The target is a DUF4440 domain-containing protein.

Target sequence: MTRIGQPDDTAQTPETAETDLLRQLTACETSVWEALVEGDADADAAALCDSFLGVYADGFAGKSDHCGQLGSGPTVTSYRLSLLRARALGCDHALLSYRADFTRPGQRAPEAMFVSSIWQRQTRQGARHPAPLWRNIFSQDTPADPADPEAAPPVG

Starting minibinder sequence: MEKSEKITVKIDGKDKIVDVDIQENSKGYNIPIFFPDGNIIMLYDRRPKDSKKKKPLEPENVRAVYFTTDGQKELKKEDLKQLLKAIEKLL

The predicted pose of the binder on its target:
């Protein structure tokens, strides 16, 4: 039996829950990139879980390693994020994947990477808060070709 | 200060009701703005906290990052100016 009736203009779209998750994680991720641009170690630390694990070409990094790189100032001059997608990983975790194209201070050559970040929803016992808080618990970079900024990940 | 507000703003000539999340830190304000169509605008207000010379929010003294479903985009300066007027009333 097909549904017959007028569309509900105030109702959520089929993508409302996924769109809301994507928006929240994009905001969180962007604020970390801004901390890198500003050289703001405190803002970077505030975005990370104490148990944060970063997986990078030169090895693993914890929260203090990630924030410590900002001790000598900004690590990013400019950035552009694209191809963003979010996926819930149960009730309290979510994956954000995206492409970043960026430059570093003192370097003319652009860099690119695909990033996977896992964010953890923070529990707020006894408090009322209008929006959930997220902390980054995991991040992993995969090098990308800066000459092909629209490249899709390989299918396999 | 941390607060959430619903306000009406005009973007591309159309009124939109948006959710504004104001997050204060030691450097100023991070202000994500969530649009009903899935777009977001992130504002980063880093004006000096020195109250004797505080300037109004203007495109030249705020960092704005705009996302659509197609990725990061440029926001028209006219739209940004209107948005900043509305946001400043919340600060």

Every structure and outcome here is a computed prediction, with no experimental confirmation.

## Design 1: position 71

Can I substitute G to M at position 71 without losing binding? No, predicted binding drops sharply.

The binder's G71 sits in a loop and only grazes the target's L81. With methionine there, the binder cannot be placed reliably on the target. The loop may need glycine's small size or backbone flexibility. The starting design remains the baseline.

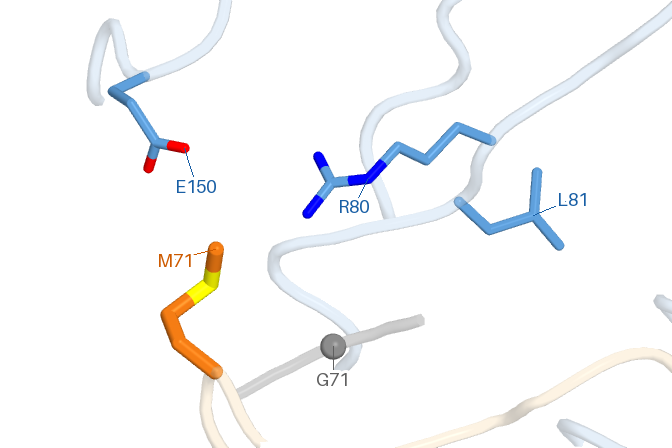
G to M at position 71, laid onto the earlier pose, with the old residue in gray, the new in orange and target R80, L81 and E150 in blue. The close-ups each come from a single predicted structure, whose polar contacts are dashed; the description keeps to bonds found in a majority of the models.

## Design 2: position 26

How does the design with S to K at position 26 compare with the baseline? It is predicted to bind about equally well.

Neither serine nor lysine makes a lasting contact with the target from this loop, so the added charge appears to have no partner. Elsewhere, binder E2 comes to rest against target H129, without evident benefit. S26 stays.

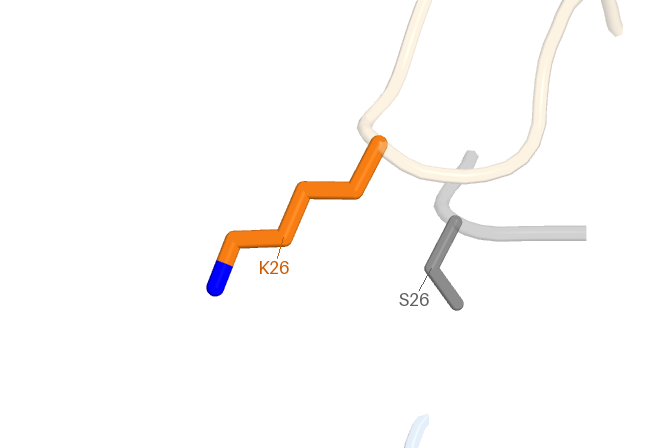
S to K at position 26, with no target residue near enough to be drawn.

## Design 3: position 40

What is the call on I to L at position 40: keep, cut or indifferent? Keep; predicted binding improves greatly.

On the binder's fourth strand, I40 lies against R23 and T26 of a target helix. L40 retains T26 and trades R23 for A27. The two side chains have the same size and similar hydrophobicity, so shape is the likely explanation: leucine branches farther from the backbone and may fit better beside the small alanine. This design becomes the baseline.

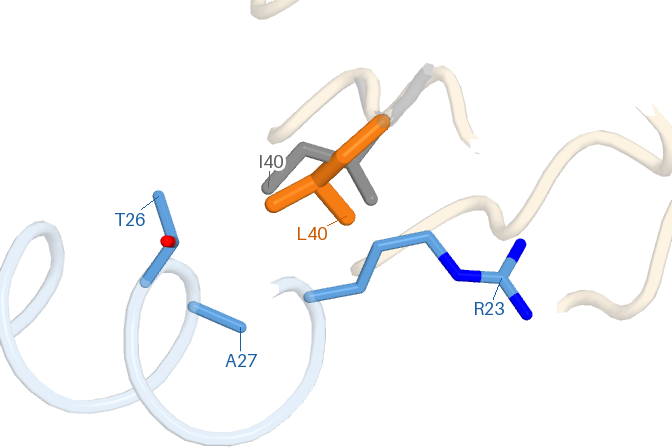
I to L at position 40, beside target R23, T26 and A27.

## Design 4: position 34

Is the design with F to L at position 34 predicted to bind more strongly? No, it is predicted to bind much more weakly.

F34, on the binder's third strand, leans on target R23, and so does leucine, so the contacts alone do not explain the loss. A broad aromatic face may suit arginine's flat, charged group better than a smaller aliphatic side chain does. F34 stays.

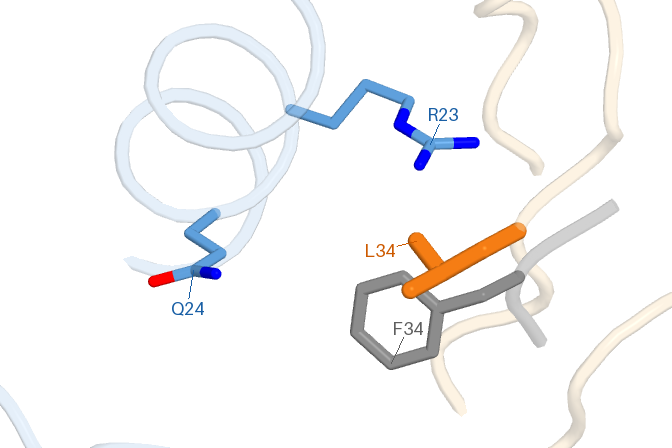
F to L at position 34, near target R23 and Q24.

## Design 5: position 44

Does Y to F at position 44 leave binding intact? Yes, predicted binding is essentially untouched.

Y44, on the binder's fourth strand, covers target T30, S31 and E34 and hydrogen bonds to the side chain and backbone of S31. Phenylalanine gives up those bonds but covers the same residues, suggesting that the hydroxyl adds little. The baseline keeps Y44.

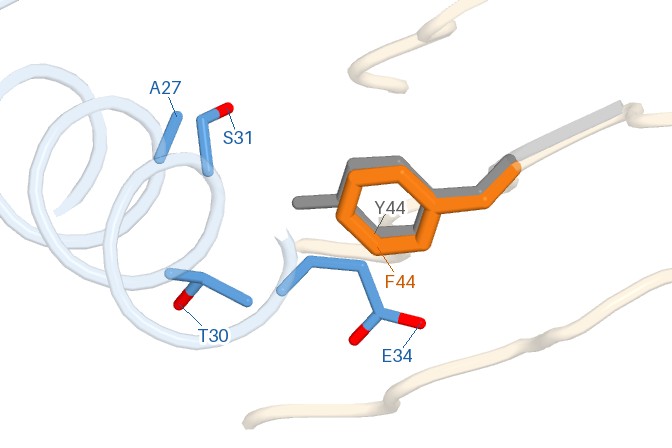
Y to F at position 44, with target A27, T30, S31 and E34.

## Design 6: positions 21, 44, 67 and 86

Can I combine D to N at position 21, Y to F at position 44, F to Y at position 67 and A to K at position 86 without losing binding? Yes, binding is expected to improve.

On the binder's fifth strand, Y67 keeps phenylalanine's contacts with target T26, T30, L81 and L84 and adds a hydrogen bond to T30. F44 again keeps its packing and loses the bonds to target S31. Position 21, on the second strand, lets go of target P130, while position 86, in the binder's helix, has no stable contact before or after.

The new hydrogen bond is a plausible source of the gain, but no design isolates it. All four substitutions enter the baseline.

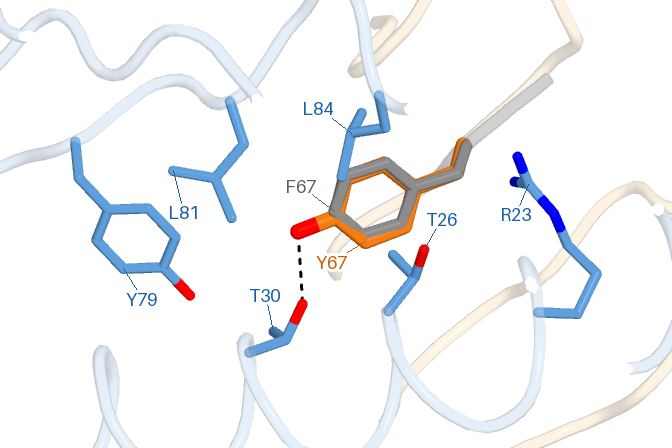
F to Y at position 67, among target R23, T26, T30, Y79, L81 and L84.

## Design 7: positions 21, 44, 65 and 67

How does a design with N to T at position 21, F to I at position 44, V to F at position 65 and Y to N at position 67 compare with the baseline? Its predicted binding is far weaker.

In the baseline, binder F44 and Y67 both lie against the target helix, V65 brushes target Y79, and N21 has no regular partner. The variant yields no trustworthy pose, so its contacts are unknown. Removing two aromatic rings could strip away packing, and the bulkier F65 could crowd the interface, but no single substitution can be blamed. None is carried forward.

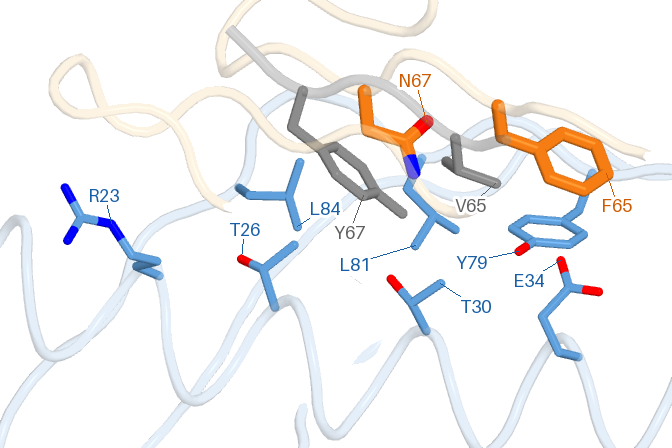
Y to N at position 67 and V to F at position 65, with target R23, T26, T30, E34, Y79, L81 and L84.

## Design 8: position 63

Is R to Q at position 63 one to keep, one to cut or a matter of indifference? Cut it; modelled binding worsens greatly.

R63, on the binder's fifth strand, rests against target E34 and forms a salt bridge with it. Neutral glutamine offers only a hydrogen bond. Binder R46 picks up a salt bridge to E34, which apparently cannot replace the long, positive side chain at position 63. R63 stays.

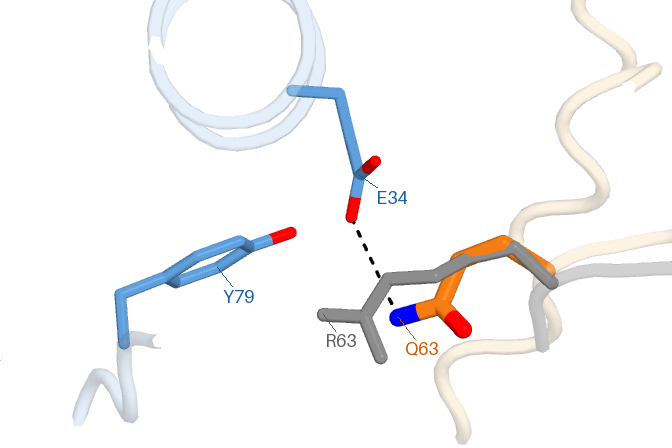
R to Q at position 63, near target E34 and Y79.

## Design 9: position 39

Is N to S at position 39 predicted to strengthen binding? No, the two designs appear comparable.

On the binder's fourth strand, both asparagine and serine only skim target R23. Exchanging small polar residues at such a marginal contact probably changes little. The baseline keeps N39.

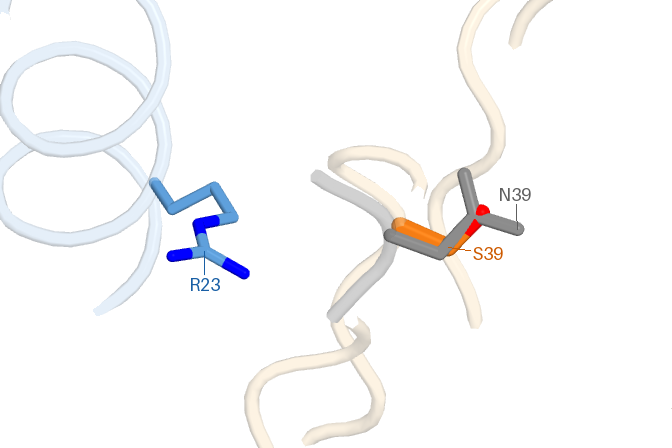
N to S at position 39, beside target R23.

## Design 10: position 4

Does S to M at position 4 leave binding intact? Yes, computed binding is about the same.

S4, on the binder's first strand, touches P130 in a target loop. Methionine meets the same proline and finds no further partner despite its length. S4 stays.

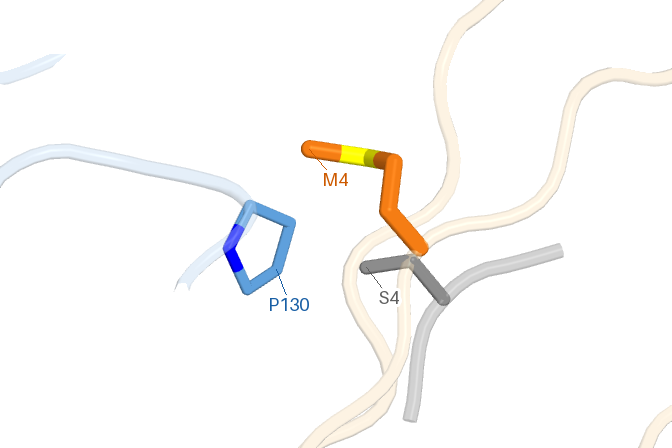
S to M at position 4, next to target P130.

## Design 11: position 65

Can I make the substitution V to I at position 65 without worrying about binding? Yes, binding is predicted to improve.

V65, on the binder's fifth strand, scarcely reaches target Y79. Isoleucine is one carbon larger and settles against that tyrosine, plausibly filling a small gap with nonpolar surface. The gain comes even though binder Q72 loses a hydrogen bond to the backbone of target L81. I65 joins the baseline.

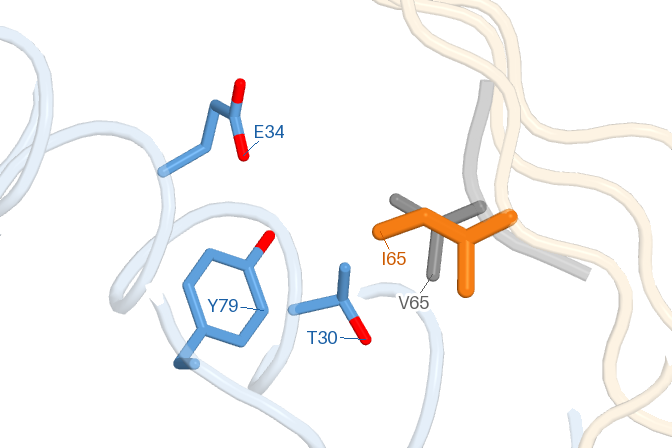
V to I at position 65, with target T30, E34 and Y79.

## Design 12: position 65

How does the design with I to L at position 65 bind, compared with the baseline? It is expected to bind much as the baseline does.

Leucine sits against target Y79 just as isoleucine does. Here, reaching the tyrosine seems to matter more than where the side chain branches, unlike at binder position 40. I65 stays.

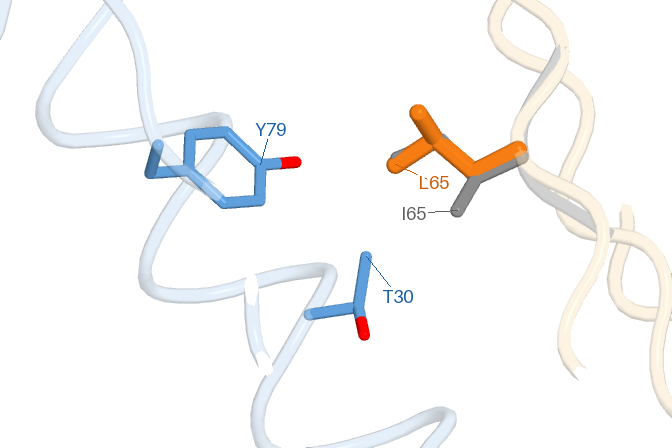
I to L at position 65, near target T30 and Y79.

## Design 13: position 34

What is the verdict on F to E at position 34: keep, cut or indifferent? Cut; predicted binding worsens.

In this baseline, binder F34 contacts target R23 and A27. Glutamate loses A27 and touches R23 without forming a salt bridge, despite their opposite charges. Together with the leucine result, this suggests that the site prefers an aromatic ring to either a negative charge or hydrophobicity alone. F34 stays.

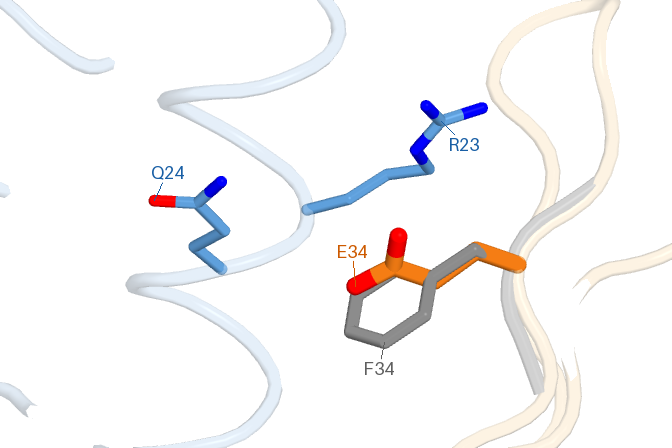
F to E at position 34, with the old binder laid onto the new pose near target R23 and Q24.

## Design 14: position 35

Is the design with F to L at position 35 predicted to bind more strongly? No, it comes out about level.

F35, on the binder's third strand, hydrogen bonds to target R23 through its backbone. Leucine keeps that bond, which probably explains why the exchange is tolerated. Binder P32 also gains a contact with target A27, to no clear effect. The baseline keeps F35.

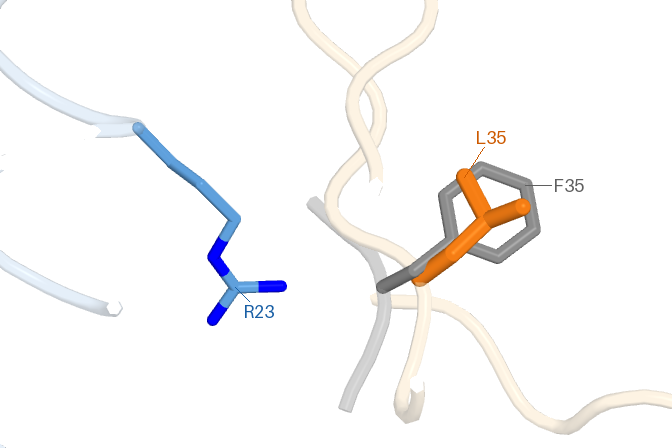
F to L at position 35, beside target R23.

## Design 15: position 4

Does S to I at position 4 preserve binding? Yes, predicted binding is essentially unchanged.

Isoleucine keeps serine's contact with target P130 and adds A131, while binder P32 again meets target A27. As with methionine, more nonpolar surface beside this target loop seems to bring no advantage. S4 stays.

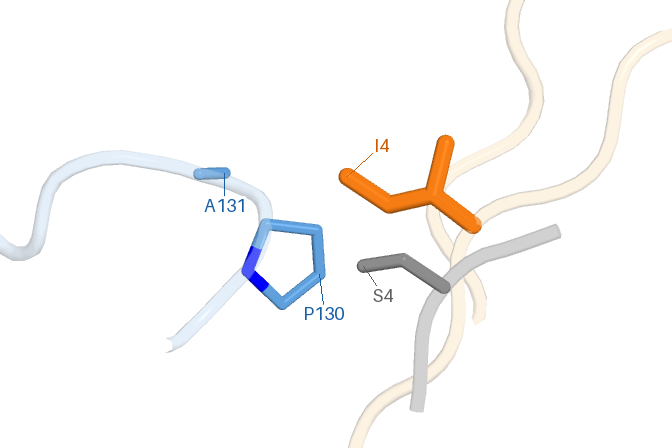
S to I at position 4, with target P130 and A131.

## What the predictions favor

Design 11 is the best overall and is predicted to bind far better than the start, with a confidently modelled interface. It carries N21, L40, F44, I65, Y67 and K86.

Final sequence: MEKSEKITVKIDGKDKIVDVNIQENSKGYNIPIFFPDGNLIMLFDRRPKDSKKKKPLEPENVRAIYYTTDGQKELKKEDLKQLLKKIEKLL

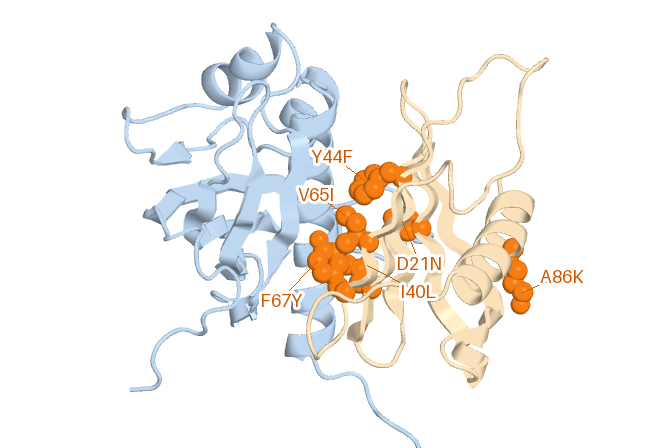
The final complex, with the target in pale blue, the binder in pale orange and side chains that differ from the start as orange spheres.

The predictions favor a binder that lays its strands across the target helix bearing R23 to E38. They favor an aromatic F34 against target R23 and A27, leucine at position 40 against target T26 and A27, and isoleucine or leucine at position 65 to reach target Y79. Either phenylalanine or tyrosine serves at binder position 44. Binder Y67 supplies packing and a hydrogen bond to target T30, though its benefit is seen only alongside other substitutions.

Positive charge suits the helix's acidic end. Binder R63 pairs with target E34, and binder R46, which is never varied, pairs with target E38. Binder positions 4, 26, 35 and 39 tolerate the substitutions tried without gaining from them.

The predictions argue against replacing the binder's F34 with leucine or glutamate, neutralizing R63 with glutamine, or putting methionine in place of G71. They also disfavor the combination that removes the rings at positions 44 and 67 while adding one at position 65.